# Designing a minibinder against a transthyretin-like protein

A surface of beta strands and loops sets a binder a mixed chemical problem. Exposed backbone groups need hydrogen-bond partners once water is displaced, nonpolar side chains need close cover, and flexible charged residues need compatible neighbours. Here an 86-residue helical minibinder faced such a site on a transthyretin-like family protein from Spiruromorpha.

Target sequence: MDVCIREFTMLSYQLLLLLTISSFTYGFLGRKKNITVTGELNCGRNYYSNVKVELWEADTFDRDDKLNSTQTDKMGQFTVFGSTREIRNIEPYLKVHHFCKDGQHDVRCEITDRFDVPKQYQGKTYRLGLVDLSTPTKKRKTKCH

Starting binder sequence: QLSVRQIRSELIEAMSLFRYIQQGPGEDDDQAFQEVQELVKRVYPALQQYSDDSQAVRELKELLEQTREQLLQDPEFREFVREIGF

Backbone model:
């Protein structure tokens, strides 16, 4: 009786210790990371409304995940908020899908631009500011028909 | 004396050029670095002359502070930021 009770209580303490370690680790590693990005998009001198803006997160050892999506309003303004529970540091960025070619809307060419969000703005609001999508970039994906 | 409208335009240009530099090496990076520095030299003192009465001015000051924080992460701009007292 006493030997069985002691072994059962030792196993119970080990299980409780593992559960507490697991709970502590899960809470620490499962922290919620919030990201808000604001900005305004133009095509040349014109507000660029209804532009798809996607908020993504990158992980070096896993696939990128889309956190949220929005569209620009009548004045080309957007706010996109995303939240994730990642163990590792995340690398947030925007994907902007648009048709602004040479300052004009050209439906034949879909362009995807990427704007990185600096890591220090995790848990904060990153202000992209005003971006003219006709401005050249060093990295851009274009699909024309 | 720069107007608030001109300050906004020049700050936006500086931010655009800085993002361009950060996308990777380019042939025009030396010119772009110089142009960012010249724009910030004009924008920073000009914006300080305005009181925080206006929402537009407060938003520009926040955007300028965000720009300063990003410039400090770049070794070439870090010395410049300290040099001008920004």
């Amino acid at each position: 009786m006493d030997v069985c009770i002691r072994e059962f209580t030792m196993l119970s303490y080990q299980l409780l210790l593992l559960l507490t370690i697991s709970s502590f680790t899960y809470g620490f590693l499962g922290r919620k990371k919030n990201i808000t990005v604001t900005g305004e998009l133009n095509c040349g001198r014109n507000y660029y409304s209804n532009v798809k803006v996607e908020l993504w997160e990158a992980d070096t050892f896993d696939r990128d995940d889309k956190l949220n999506s929005t569209q620009t309003d009548k004045m080309g303004q957007f706010t996109v908020f995303g939240s994730t529970r990642e163990i590792r540091n995340i690398e947030p960025y925007l994907k902007v899908h648009h048709f602004c070619k040479d300052g004009q809307h050209d439906v034949r060419c879909e362009i995807t631009d990427r704007f990185d969000v600096p890591k220090q703005y995790q848990g904060k609001t990153y202000r992209l500011g005003l971006v003219d999508l006709s401005t050249p970039t060093k990295k851009r994906k274009t699909k024309c028909h | 004396q720069l107007s608030v409208r001109q300050i906004r335009s020049e700050l936006i240009e500086a931010m655009s050029l800085f993002r361009y530099i950060q996308q990777g090496p380019g042939e025009d990076d030396d010119q772009a670095f110089q142009e960012v520095q010249e724009l910030v030299k004009r924008v920073y003192p000009a914006l300080q002359q305005y009181s925080d009465d206006s929402q537009a001015v407060r938003e520009l000051k926040e955007l300028l502070e965000q720009t300063r924080e990003q410039l400090l992460q770049d070794p070439e701009f870090r010395e410049f930021v300290r040099e001008i007292g920004f």

All structures and outcomes described here were computed, and none was measured in an experiment.

At the start, the binder's helix 1 lay against target L128 and L130, while its far end, the following loop and helix 2 gathered around target K138. Helix 3 met target P118, Y121, Y126 and R127. Each round changed binder residues in the best design so far and was judged against that design.

Round 1. The changes were I21→W + G24→E + Q66→Y. Binder I21 had grazed target K138, the backbone of loop residue G24 had hydrogen-bonded to that lysine, and Q66 in helix 3 had lain against target Y121, Y126 and R127. The variant ranked far lower and was dropped. It had no reliable binding pose. Losing a flexible glycine or adding bulky rings could have been responsible, but the effects could not be separated.

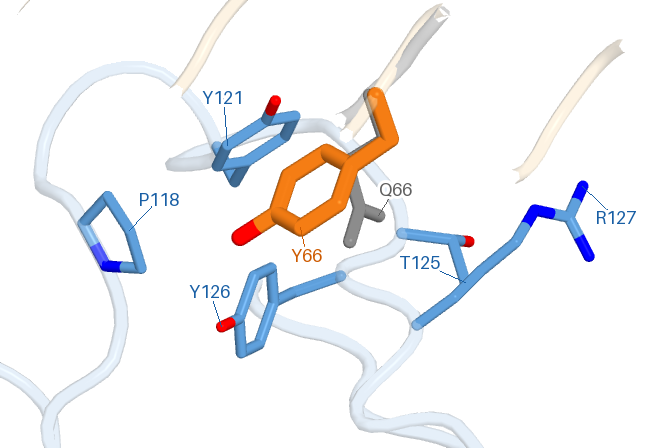
Q66→Y, overlaid on the earlier pose, with the old side chain gray, the new one orange and target P118, Y121, Y126 and R127 blue. Dashes in these pictures mark polar contacts in a single prediction; some don't hold up in repeat predictions, and the text doesn't count them.

Round 2. M15→R + Q23→L + G26→E altered helix 1 and the loop. Binder M15 had brushed target R127, L128 and G129, Q23 had hydrogen-bonded to the backbone of target K138, and G26 had lightly touched that lysine. Predicted affinity was far lower, and the binder could not be placed with confidence. A leucine side chain cannot make glutamine's hydrogen bond, which may have been part of the cost.

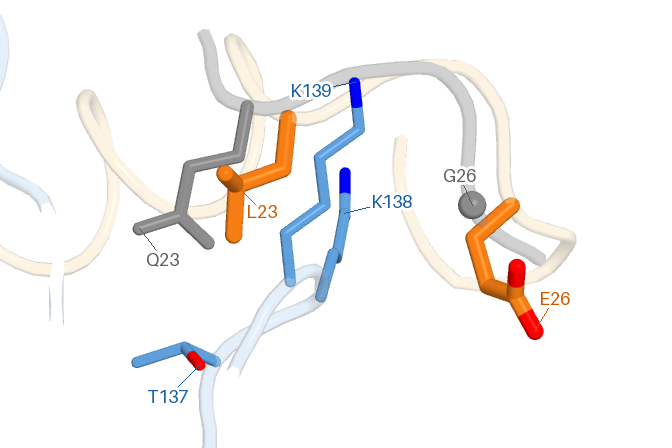
Q23→L + G26→E, overlaid on the earlier pose beside target T137, K138 and K139.

Round 3. Q23→N alone shortened the binder glutamine that had rested on target K138 and bonded to its backbone. The design ranked far lower, with no dependable pose. Asparagine keeps the amide but is one methylene shorter, so reach probably mattered here as well as chemistry.

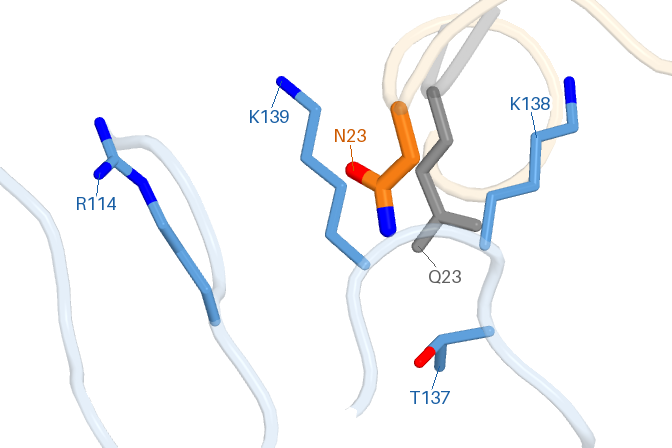
Q23→N with target R114, T137, K138 and K139.

Round 4. Y20→F + P25→L + D29→I changed other neighbours of target K138. Binder Y20 had contacted it through packing and a backbone hydrogen bond, P25 had skimmed it, and D29 in helix 2 had formed a salt bridge with it. The modelled interface deteriorated severely, leaving no trustworthy pose. Removing the lysine's charge partner was a plausible cause, though not an isolated one.

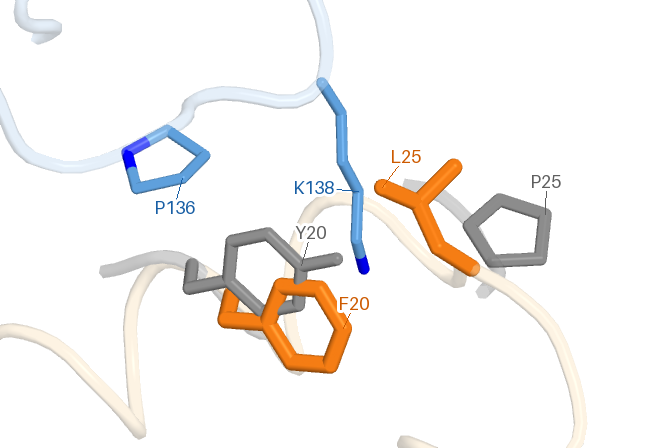
Y20→F + P25→L, overlaid on the earlier pose near target P136 and K138.

Round 5. I12→A + Q37→K was also made on the starting design. Binder I12 in helix 1 had pressed against target L130, while Q37 in helix 2 had no lasting target contact. Predicted affinity was far higher, and both changes were carried forward. A12 still touched target L130, binder R8 joined it there, and binder L63 reached target G129. The smaller side chain may have let the helices settle closer, although a contribution from K37 could not be excluded.

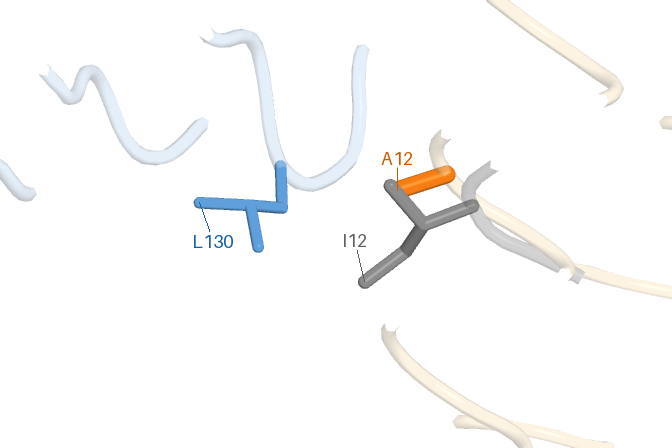
I12→A beside target L130.

Round 6. R8→T replaced a helix 1 arginine that had formed a salt bridge with target E40 and leaned on target L130. This variant ranked far lower. Threonine kept the leucine contact but could not pair charges. Binder S16 gained target T135, while helix 3 lost packing against target Y121, Y126 and R127. Arginine's length and charge probably helped to seat the whole binder.

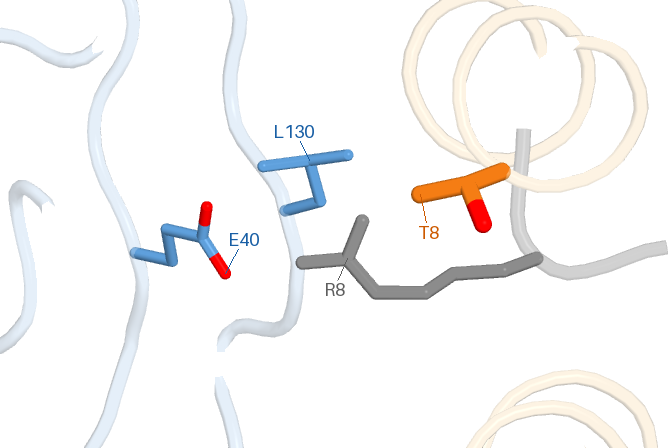
R8→T with target E40 and L130.

Round 7. Q23→D + G24→E placed acids at the end of helix 1. Binder Q23 had hydrogen-bonded to target T137 and the backbone of target K138, and the G24 backbone had bonded to the same lysine. Predicted affinity was much lower, and no convincing pose emerged. Any attraction to the lysine apparently failed to make up for glutamine's reach and hydrogen-bond donor, glycine's flexibility, or both.

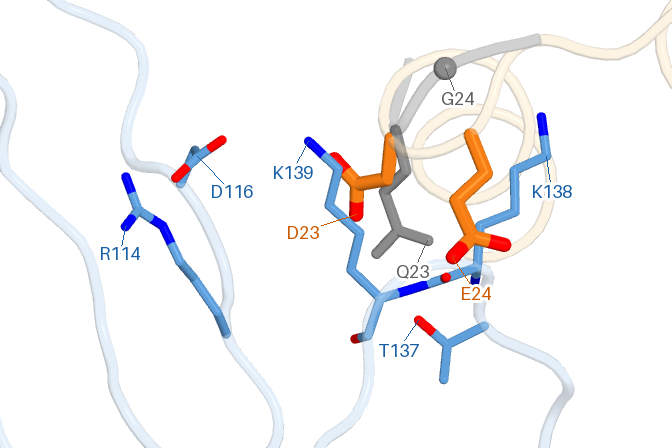
Q23→D + G24→E, overlaid on the earlier pose with target R114, D116, T137 and K138.

Round 8. I21→L + D29→S changed a binder residue that had grazed target K138 and the aspartate that had paired with its charge. The design ranked lower. Neither new residue held a steady contact, and the pose shifted. Helix 1 gained target R45, N46 and Y47, but binder Y20 lost its bond to target K138, and binder E62 and L63 lost their hold on target R127. The missing D29 salt bridge was a likely contributor.

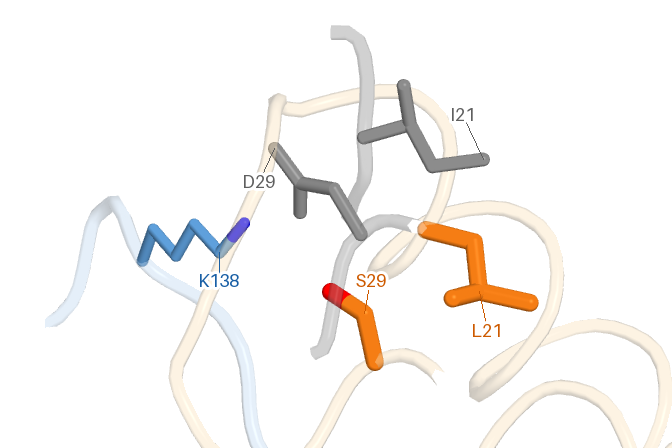
I21→L + D29→S around target K138.

Round 9. M15→F put an aromatic ring in helix 1, where methionine had only brushed target R127 and L128. The modelled interface deteriorated greatly. F15 lay against target G129 and L130 in a shifted pose, with binder S16 reaching target T135 and binder R19 bonding to the backbone of target L130. These gains did not explain the result, though the rigid ring may have forced a poorer overall fit.

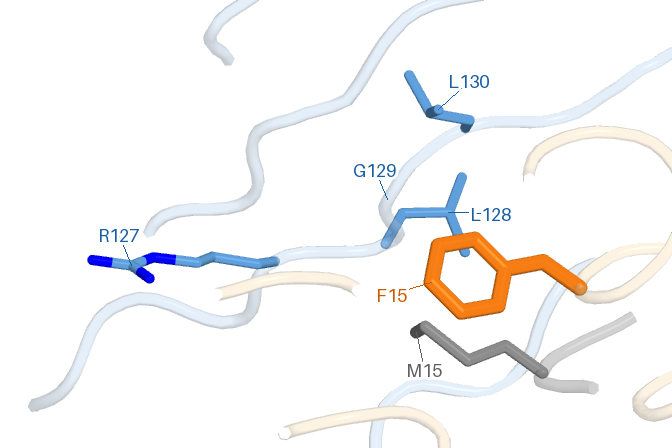
M15→F beside target R127, L128, G129 and L130.

Round 10. R8→Y + R19→M + E69→R exchanged charged residues on helices 1 and 3. Binder R8 had paired with target E40, R19 had bonded to the backbone of target L128, and E69 had bonded to target Y121. The variant ranked far lower and could not be reliably placed. Losing R8 may have sufficed, as in round 6, but the other changes obscured the cause.

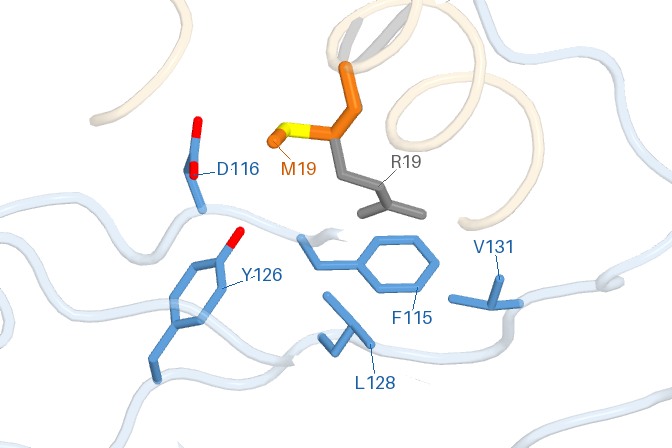
R19→M, overlaid on the earlier pose among target F115, D116, Y126, L128 and V131.

Round 11. P25→V + Q70→D altered the binder's loop proline, which had skimmed target K138, and a helix 3 glutamine that had hydrogen-bonded to target Y126. Predicted affinity was far lower. V25 still skimmed the lysine, and D70 bonded to target Q120 and Y121 instead. The contacts offered no clear reason; a looser loop or aspartate's poor fit to helices might have contributed.

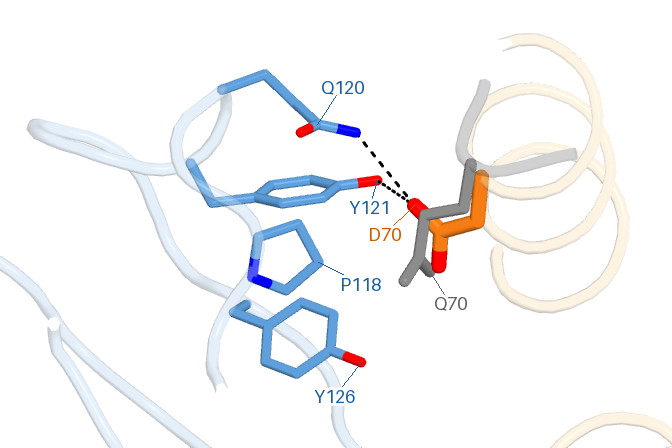
Q70→D with target P118, Q120, Y121 and Y126.

Round 12. E59→R reversed the charge of a helix 3 residue that had made no steady target contact. The variant ranked higher and became the best design so far. R59 formed a salt bridge with target E40, and the pose shifted, bringing binder R8 to target N42 and Y47 and binder S9 to target R45. Helix 3 gave up some contacts with target R127 and Y121. Offering the target's glutamate an opposite charge apparently outweighed those losses.

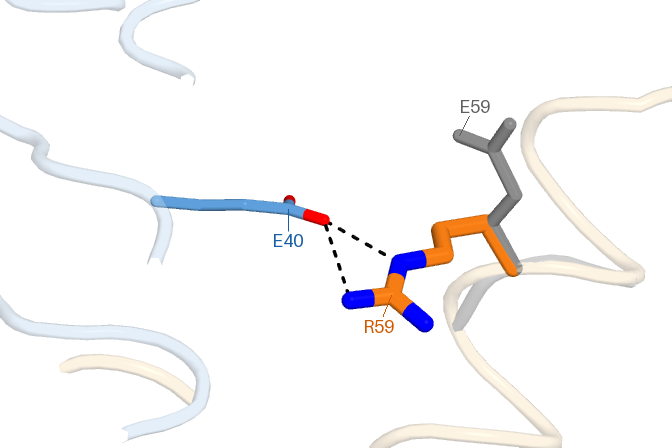
E59→R beside target E40, with the old binder overlaid on the new pose.

Round 13. S9→A removed the hydroxyl from a helix 1 serine that had rested against target R45. Predicted affinity was essentially unchanged, so serine stayed. Alanine made the same contact, suggesting that the hydroxyl added little.

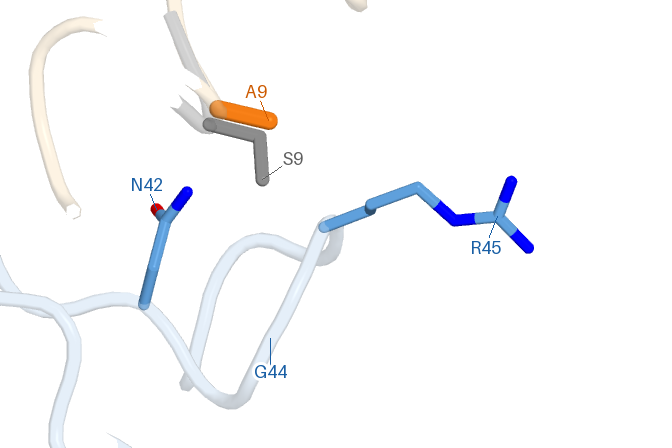
S9→A near target N42, G44 and R45.

Round 14. M15→R replaced the binder methionine, which by now lay against target L130. The design ranked lower. R15 hydrogen-bonded to the backbone of target L128 and L130, but the methionine's packing was gone, as was that of binder R19 on target L128. In this setting, the new bonds seemingly did not repay the lost nonpolar contact.

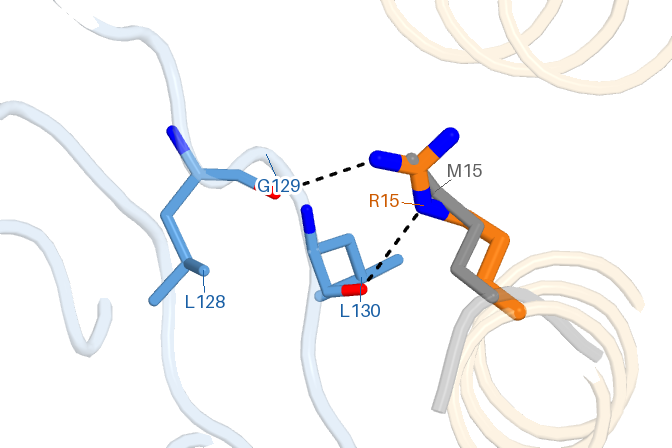
M15→R with target L128, G129 and L130.

Round 15. L11→N + M15→V changed helix 1 residues that had both covered target L130. The modelled interface deteriorated sharply, and the pose became uncertain. A polar amide and a short, branched valine probably covered the leucine poorly, although neither was tested alone.

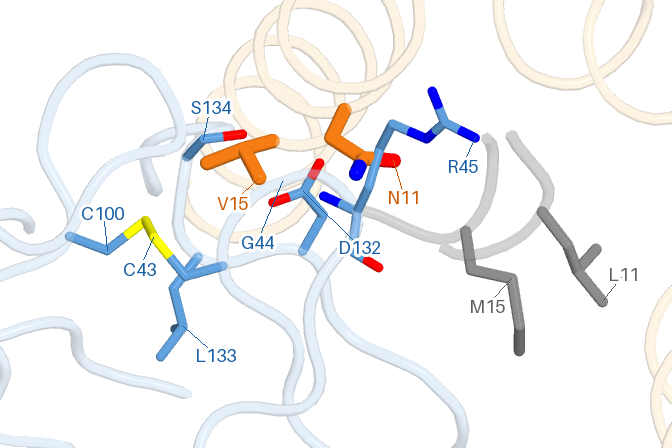
L11→N + M15→V, overlaid on the earlier pose, with target G44, R45, D132 and L133.

Round 16. L11→Y + I21→L altered binder residues that had, respectively, rested on target L130 and grazed target K138. Predicted affinity was much lower. Both contacts survived, and binder S16 and R19 gained hydrogen bonds, but packing was lost between binder S9, L17 and L63 and target R45, T135 and L130, respectively. The larger tyrosine may have wedged the surfaces apart, though I21→L could have shared the blame.

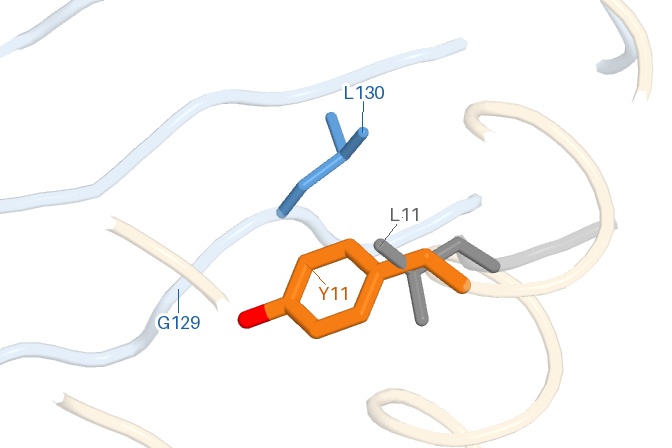
L11→Y beside target G129 and L130.

Round 17. E13→R + M15→R + L63→N spanned helices 1 and 3. Binder E13 had lightly touched target D132 and T135, M15 had lain on target L130, and L63 had covered target G129 and L130. The modelled interface improved, and all three changes were kept. R13 remained peripheral. R15 bonded to the backbone of target L128 and L130, N63 bonded to target E40 and the L130 backbone, and both nestled against target L130. Binder R19 let go of target L128. Since M15→R alone had ranked lower, its companions evidently mattered, perhaps because N63 completed a polar network along the strand.

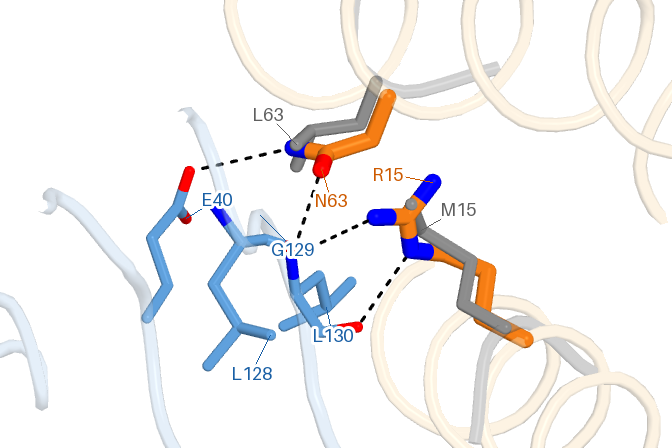
M15→R + L63→N with target E40, L128, G129 and L130.

Round 18. A12→R lengthened the helix 1 side chain that had sat against target L130 and D132. The variant ranked far lower, with no credible pose. Despite the nearby aspartate, there was probably too little room for arginine, in keeping with round 5.

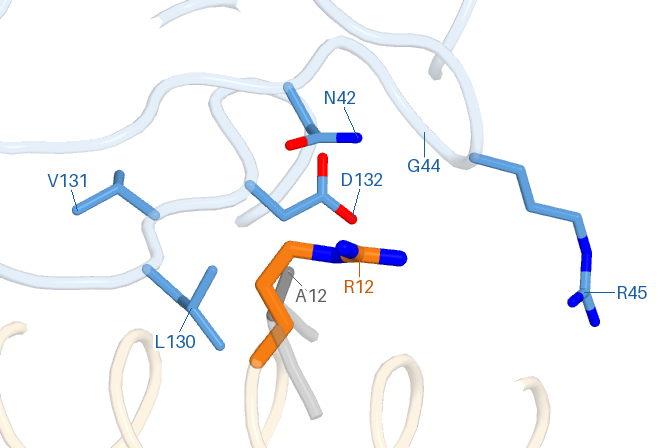
A12→R among target N42, R45, L130, V131 and D132.

Round 19. A12→R + Y20→E replaced the same binder alanine along with the tyrosine that had stretched across target P136, T137 and K138. Predicted affinity was far lower, and the binder's placement was unresolved. A12→R had done as much alone, so the result showed only that a glutamate near the lysine did not rescue it.

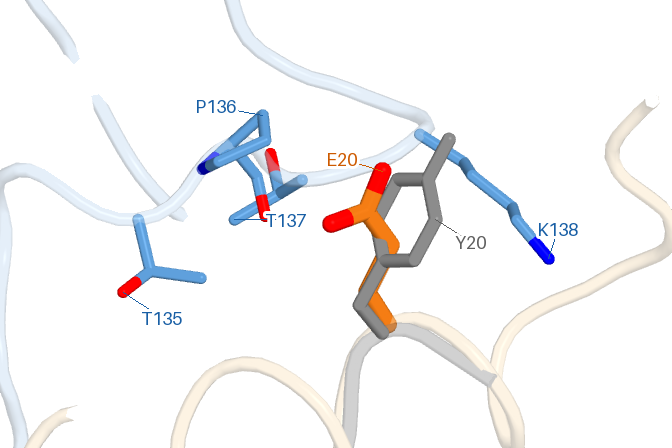
Y20→E, overlaid on the earlier pose with target T135, P136, T137 and K138.

The best design overall came from round 17. It carried I12→A + E13→R + M15→R + Q37→K + E59→R + L63→N, ranked far higher than the start and had a confidently predicted interface.

Final binder sequence: QLSVRQIRSELARARSLFRYIQQGPGEDDDQAFQEVKELVKRVYPALQQYSDDSQAVRRLKENLEQTREQLLQDPEFREFVREIGF

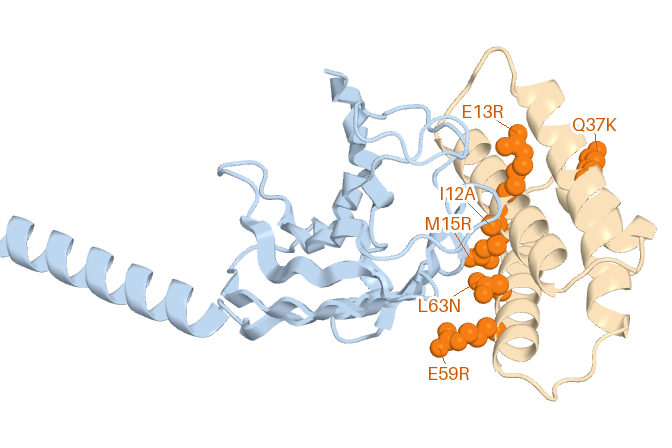
The final complex, with the target pale blue, the binder pale orange and side chains that differ from the start as orange spheres.

The predictions favored a close fit around target L130, with leucine at binder position 11 and a small alanine at 12. Beside that patch, they favored long, positive side chains at binder positions 8 and 59 to pair with target E40. Binder R15 and N63 supplied hydrogen bonds to the target backbone, but were favored only as a set with R13. Binder position 9 accepted serine or alanine.

Around target K138, the predictions favored keeping the binder's original arrangement: an aromatic Y20, a full-length glutamine at 23, glycine at 24 and an acid at 29. The evidence was firmest for Q23, the only one changed alone.

The changes to avoid, by these predictions, were arginine at binder position 12, phenylalanine at 15, a shorter side chain at 23, loss of R8 and probably tyrosine at 11. New contacts were no guarantee of higher predicted affinity, and had to be weighed against what shifted or came loose elsewhere.